# Designing a minibinder for a bacterial CENP-V/GFA domain-containing protein

Target sequence: MEGKCLCGAITVQTPDKTSLDACHCGMCRRWGGGPALGISCGTDVELAGIEKLKVYQSSDWAERAFCGECGSHIYYKLLPTQEYFLPAGLFPDSINFEFTEQIFIDMKPSYYEFANQTVNLTEAEILAKFANLL

Starting binder, 67 residues: GNYSLEEKLEIIKEYARLAMKNSPEFRKQAEELMDLIEEVKEKGSKKLKKKLKKKFVGFMRDHHRSQ

Co-folded model of the target and the binder:
């Protein structure tokens, strides 16, 4: 599936995905101004127009990228796994994503709620889920 | 994804390496984690894998709360 930044200088090609997740952690909300509505795209992500891309290492384990022309956020990358998470808004509305999961729900501020029926995971549940993959 | 045991161990090692590089306060915990990874690679026992899992969960939690 293909997505682009607001000005079109950066384009992305990803595998087809159907699931949308929300992240409520403090870093996501500070970076983007609200919960991050993202698509887990794995490692097979192709970028074009990367000369316009700006990259910020936001933690020991993550980098965040945005368009240097328009400021559109392009990806979050988990460095240990090289996995990409892209804003759903980069993709056309004709891609009908299903909102399935909210993570770090215990870090969500009280001033918003999603009406969608989702699986909601706390920090502890996320850490336990990741560790159980071992 | 579906990672093999060896791939999972390399991922945990990368978490430790990156924390150690960028956050000196985690050096000792990261080194202990790396040593345990090598024991699991060499011996592969269920007991060692369970010990690794417990140490890794604690490491991730402590690091996450320090951000």
């Amino acid at each position: 599936m293909e997505g682009k930044c607001l000005c079109g200088a950066i384009t992305v090609q990803t595998p087809d995905k159907t699931s949308l997740d929300a992240c409520h952690c403090g870093m996501c909300r500070r970076w983007g101004g609200g919960p991050a509505l993202g698509i887990s795209c794995g490692t097979d992500v192709e970028l074009a127009g990367i000369e316009k891309l700006k990259v910020y290492q936001s933690s020991d384990w993550a980098e965040r990228a945005f368009c240097g022309e328009c400021g559109s956020h392009i990806y979050y990358k988990l460095l240990p796994t090289q996995e990409y998470f892209l804003p759903a808004g980069l993709f056309p509305d004709s891609i009908n994503f299903e909102f399935t999961e909210q993570i770090f729900i215990d870090m969500k501020p009280s001033y918003y709620e999603f009406a969608n029926q989702t699986v909601n995971l706390t920090e502890a549940e996320i850490l336990a889920k990741f560790a159980n993959l071992l | 994804g579906n990672y093999s045991l060896e791939e999972k161990l390399e991922i945990i090692k990368e978490y430790a390496r990156l924390a150690m590089k960028n956050s000196p306060e985690f050096r000792k915990q990261a080194e202990e984690l790396m040593d345990l990874i090598e024991e699991v690679k060499e011996k592969g026992s269920k007991k060692l894998k369970k010990k690794l899992k417990k140490k890794f969960v604690g490491f991730m939690r402590d690091h996450h709360r320090s951000q």

The site includes the target's loop residues D60, W61, P80 and T81, and a mostly helical stretch from E123 to L134. The binder meets it chiefly with helices 1 and 3. All structures and binding effects here are computational predictions that experiments would have to confirm.

Every swap is in the binder, and each variant is compared with the incumbent, the best design so far.

## 1. What does I11M do in helix 1?

Predicted binding is unchanged. Methionine rests against target T81 as isoleucine does, so a longer, more flexible chain seems to offer nothing extra. The starting design remains the incumbent.

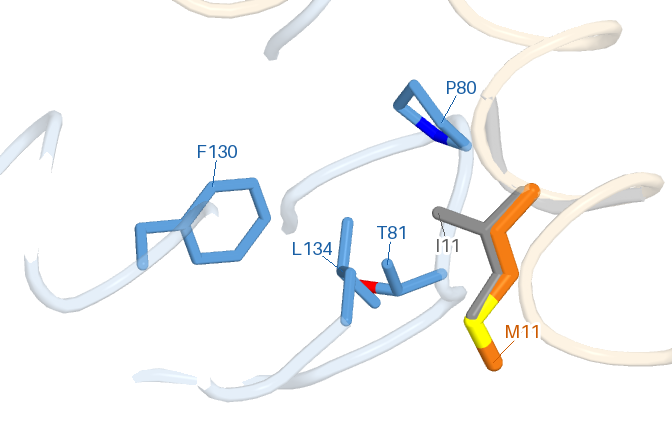
I11M near target P80, T81, F130 and L134, with the old side chain gray, the new one orange and target residues blue. In every panel, a dashed line is a polar contact in that particular model; the text goes by what most predictions agree on, which may be fewer bonds.

## 2. How does S23Y fare in the loop after helix 1?

The swap reduces predicted binding and is dropped. Serine hydrogen-bonds to target D60, whereas tyrosine only leans against it. A small hydroxyl-bearing side chain probably suits this carboxylate better than a bulky ring.

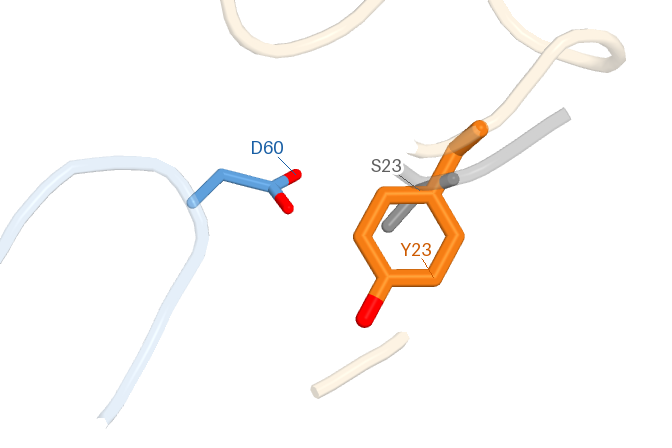
S23Y beside target D60.

## 3. What follows from R61Y in helix 3?

Predicted binding stays level, so arginine remains. Tyrosine keeps the contact with target L127 and also reaches E123, while binder F56 loses touch with target F130. The gain and loss may offset each other.

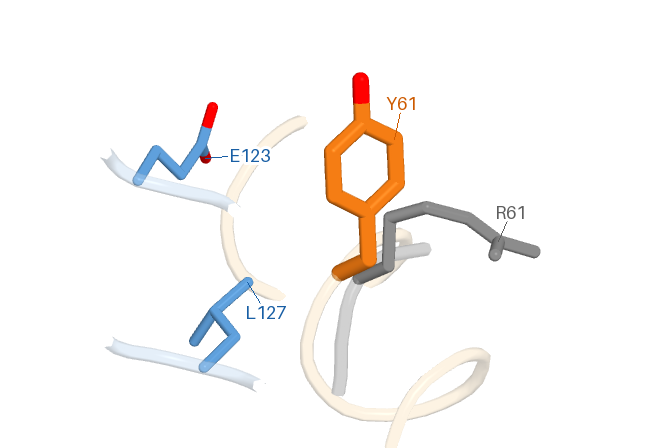
R61Y with target E123 and L127.

## 4. Does M60L make a difference in helix 3?

It leaves predicted binding unchanged and is not kept. Leucine, like methionine, lies against target W61, L127 and F130. Either hydrophobic chain appears adequate for this nonpolar patch.

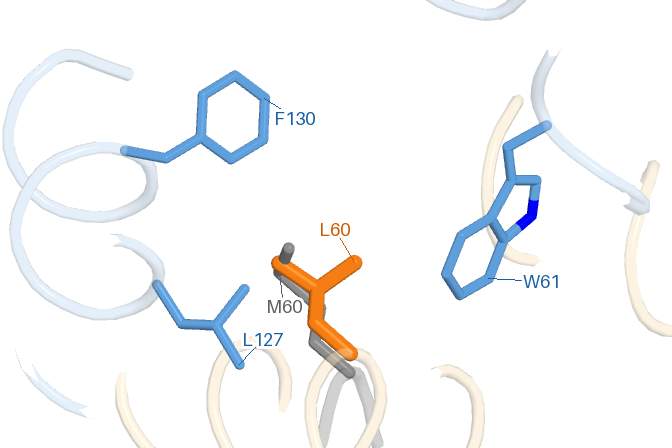
M60L with target W61, L127 and F130.

## 5. What happens with Y15R in helix 1?

Predicted binding is sharply reduced, and the incumbent stands. Tyrosine nestles among target W61, P80 and F130, with a backbone hydrogen bond to W61. The arginine variant cannot be placed reliably, so its contacts are unknown. A plausible cause is the cost of putting a charge in nonpolar surroundings.

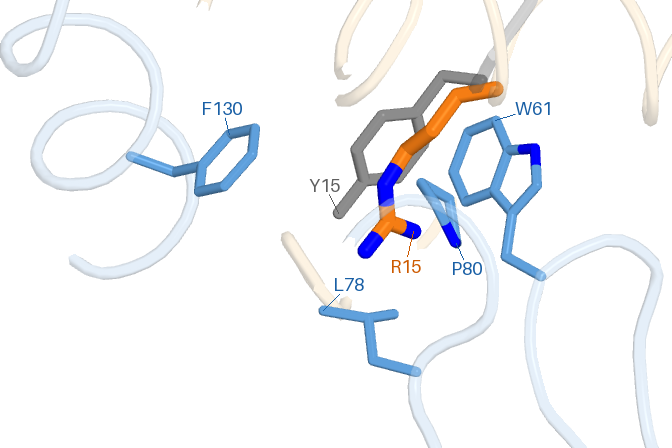
Y15R, laid onto the earlier design's pose, with target W61, L78, P80 and F130.

## 6. What about Q67A at the binder's tail?

There is no change in predicted binding, and glutamine stays. It only grazes target M27 and S59, and alanine makes no lasting contact, so there is probably little to lose.

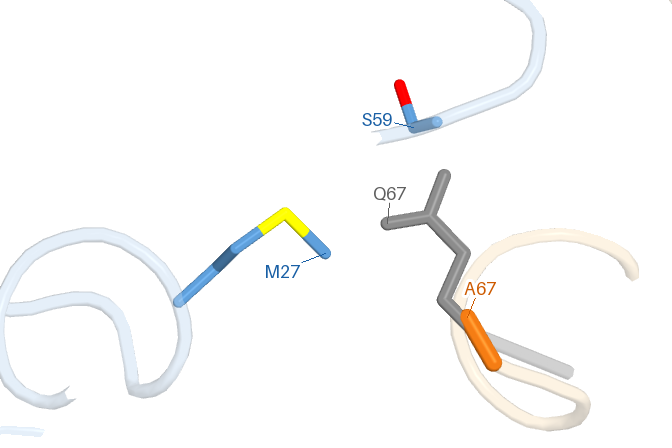
Q67A near target M27 and S59.

## 7. Where does F59E in helix 3 lead?

This variant has reduced predicted binding and is set aside. Phenylalanine presses on target W61, but glutamate finds no stable partner, and binder A19 also loses that tryptophan. The likely cost is the loss of nonpolar cover for its ring.

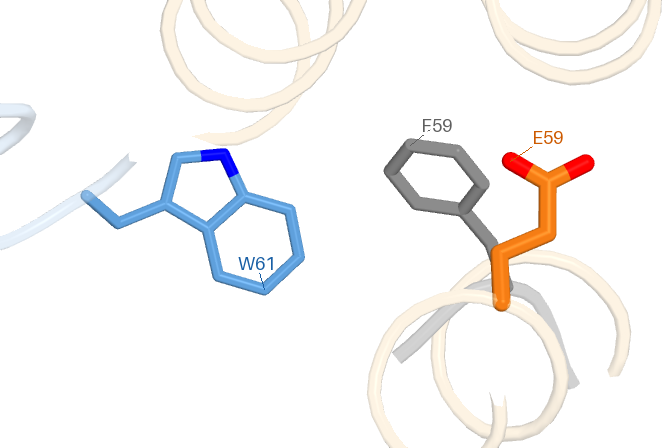
F59E beside target W61.

## 8. How does L18I compare in helix 1?

Predicted binding is reduced, so leucine stays. Isoleucine retains leucine's contacts with target W61, L79 and P80 and adds D60, which does not explain the decline. Branching next to the backbone may suit this helical position less well.

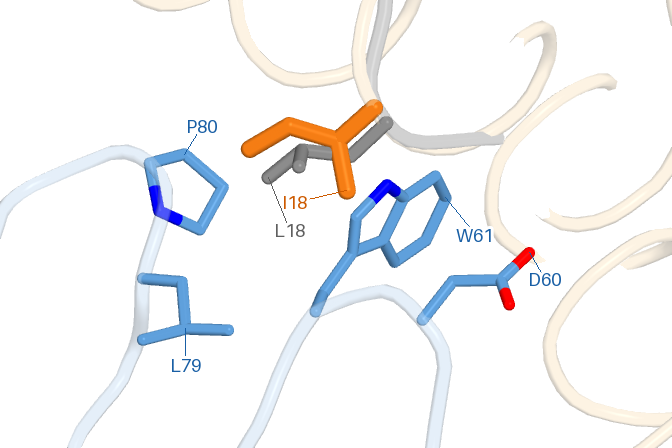
L18I with target D60, W61, L79 and P80.

## 9. And A19V, one residue along?

Here predicted binding is unchanged. Alanine and valine both touch target W61, suggesting room for a little more bulk but no reward for it. Alanine remains.

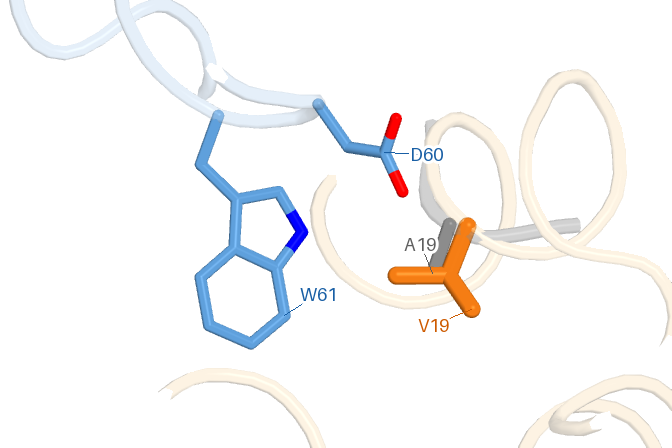
A19V near target D60 and W61.

## 10. What does Y15V do?

Predicted binding holds steady, and the swap is not adopted. Valine keeps tyrosine's backbone hydrogen bond to target W61 and its packing on W61 and P80, but falls short of F130. Binder K8 and I11 now reach F130, perhaps compensating for the missing ring.

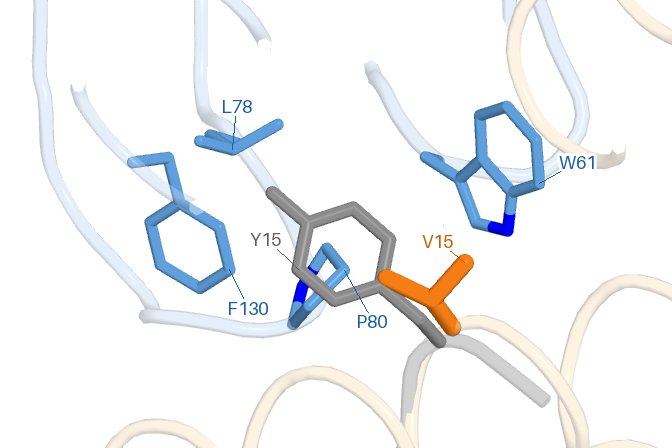
Y15V with target W61, L78, P80 and F130.

## 11. What comes of Q67L?

The variant shows unchanged predicted binding, so the starting design holds its place. Where glutamine skims target M27 and S59, leucine settles on W61 and F130. However, binder M60 loses target L127 and binder H63 stops packing on target D60, so contacts seem to be redistributed without net gain.

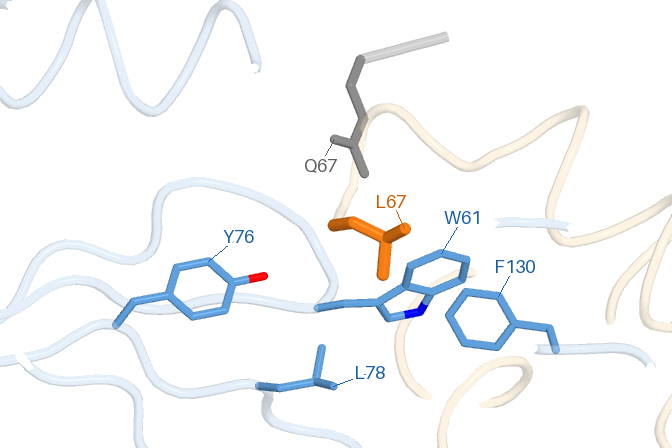
Q67L, with the old binder laid onto the new pose, near target W61, Y76, L78 and F130.

## 12. How does H63V fare in helix 3?

Predicted binding is greatly improved, and this variant becomes the incumbent. Valine keeps histidine's packing on target D60 and W61 but gives up its hydrogen bond to D60. Meanwhile, binder N22 gains a bond to the D60 backbone.

That new bond also appears with Q67A and F59E, so it is unlikely to explain the gain alone. A compact nonpolar side chain may simply fit better beside the tryptophan.

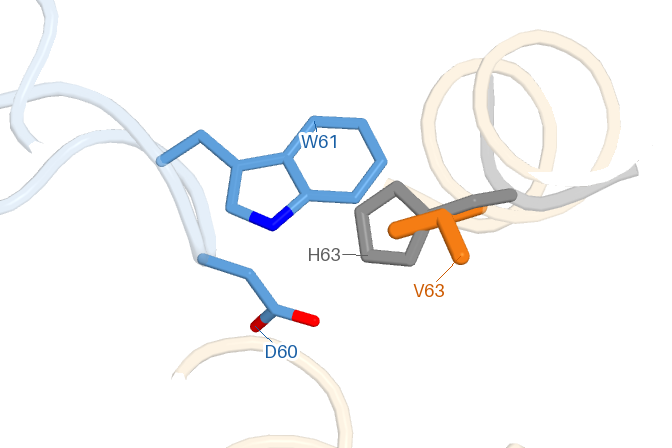
H63V with target D60 and W61.

## 13. With V63 in place, what does Y15I do?

It strongly reduces predicted binding and is discarded. Isoleucine preserves tyrosine's backbone bond to target W61 and its contacts with W61, P80 and F130, so these leave the drop unexplained. Valine was tolerated here, though before H63V, so side-chain shape or the changed background could be responsible.

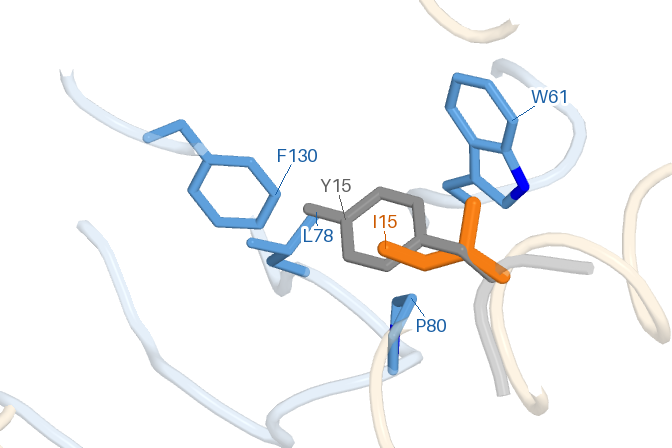
Y15I with target W61, L78, P80 and F130.

## 14. What is the effect of I11L?

Predicted binding is reduced, and isoleucine stays. Leucine keeps the contact with target T81 and adds P80, so no lost partner accounts for the result. Touching more of the target need not mean fitting it better.

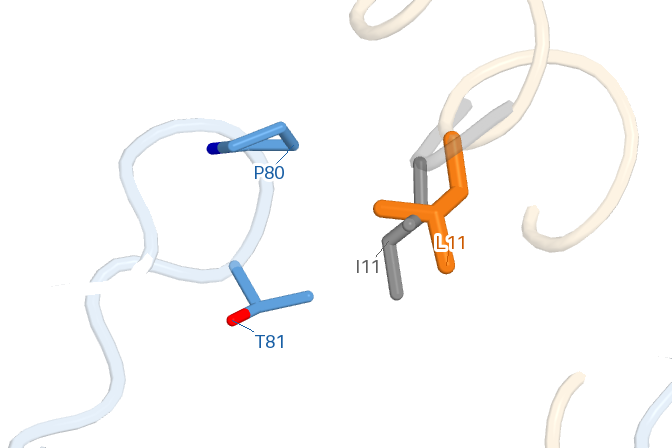
I11L beside target P80 and T81.

## 15. Does Y3S matter in the opening loop?

Predicted binding comes out unchanged, leaving the incumbent in place. Tyrosine merely brushes target T81 and E83, and serine has no consistent contact. The ring apparently contributes little here.

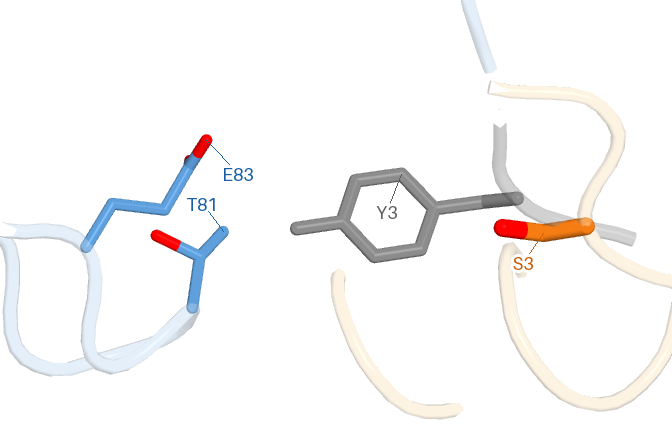
Y3S near target T81 and E83.

## 16. What happens with Y15F?

The swap improves predicted binding, making a new incumbent that also carries V63. Phenylalanine retains the backbone bond to target W61 and the packing on W61, P80 and F130. It also reaches target L78, although binder L18 loses target L79. Removing the hydroxyl probably lets the ring sit more comfortably among nonpolar neighbors.

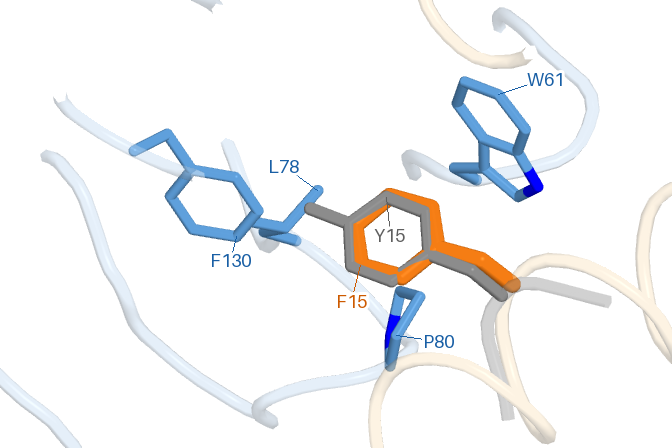
Y15F with target W61, L78, P80 and F130.

## 17. How does K53R compare in helix 3?

Predicted binding is unchanged, so lysine stays. It has only glancing contact with target A131 and N132, whereas arginine lies against A131 and L134 and hydrogen-bonds to the L134 backbone. Such contacts at the target's chain end may be too exposed to add much.

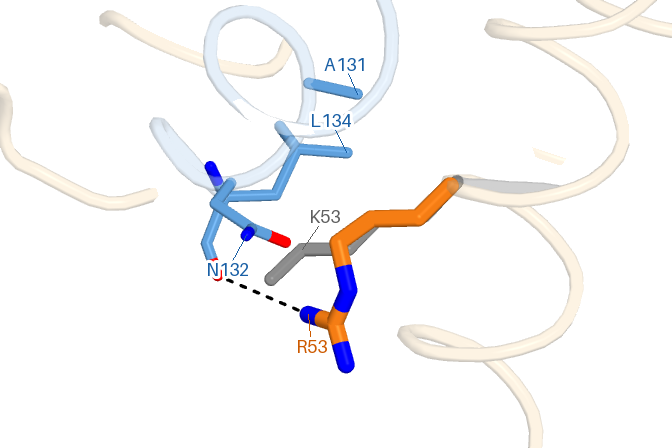
K53R with target A131, N132 and L134.

## 18. What does G1S do at the binder's N-terminus?

It leaves predicted binding unchanged and is not retained. Glycine hardly reaches target L133 and serine makes no persistent contact, consistent with a position on the fringe of the site.

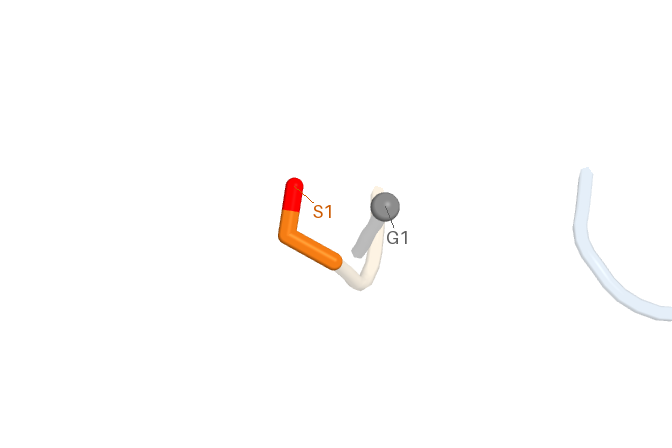
G1S, with no target residue close enough to be drawn.

The best design overall combines H63V and Y15F. Its interface is modelled with confidence, and its predicted binding is greatly improved over the start.

Final binder: GNYSLEEKLEIIKEFARLAMKNSPEFRKQAEELMDLIEEVKEKGSKKLKKKLKKKFVGFMRDVHRSQ

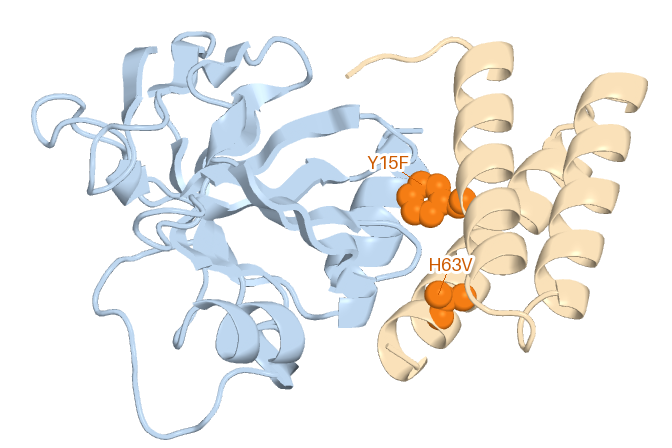
The final complex, with the target pale blue, the binder pale orange and the side chains that differ from the start as orange spheres.

The predictions favor a nonpolar cradle for target W61, formed by binder F15, L18, A19, F59, M60 and V63. They prefer compact valine to histidine at 63, phenylalanine at 15 and leucine at 18. Position 19 accepts alanine or valine, and position 60 methionine or leucine. Binder F56 and M60 extend the hydrophobic surface over target F130, while I11 covers target T81.

Polar contacts border this core. Binder N22 and S23 hydrogen-bond to target D60, and position 23 favors small serine over tyrosine. Binder H64 and R65 engage target E123, and binder K8 bonds to the backbone of target L134, though no swap tests these three binder residues.

The predictions argue against arginine at 15 and glutamate at 59, both charges beside target W61. They also disfavor the seemingly mild swaps Y15I, L18I and I11L, while the changes tried at binder positions 1, 3, 53, 61 and 67 make little difference. Above all, they favor well-fitting hydrophobic side chains around the target's tryptophan.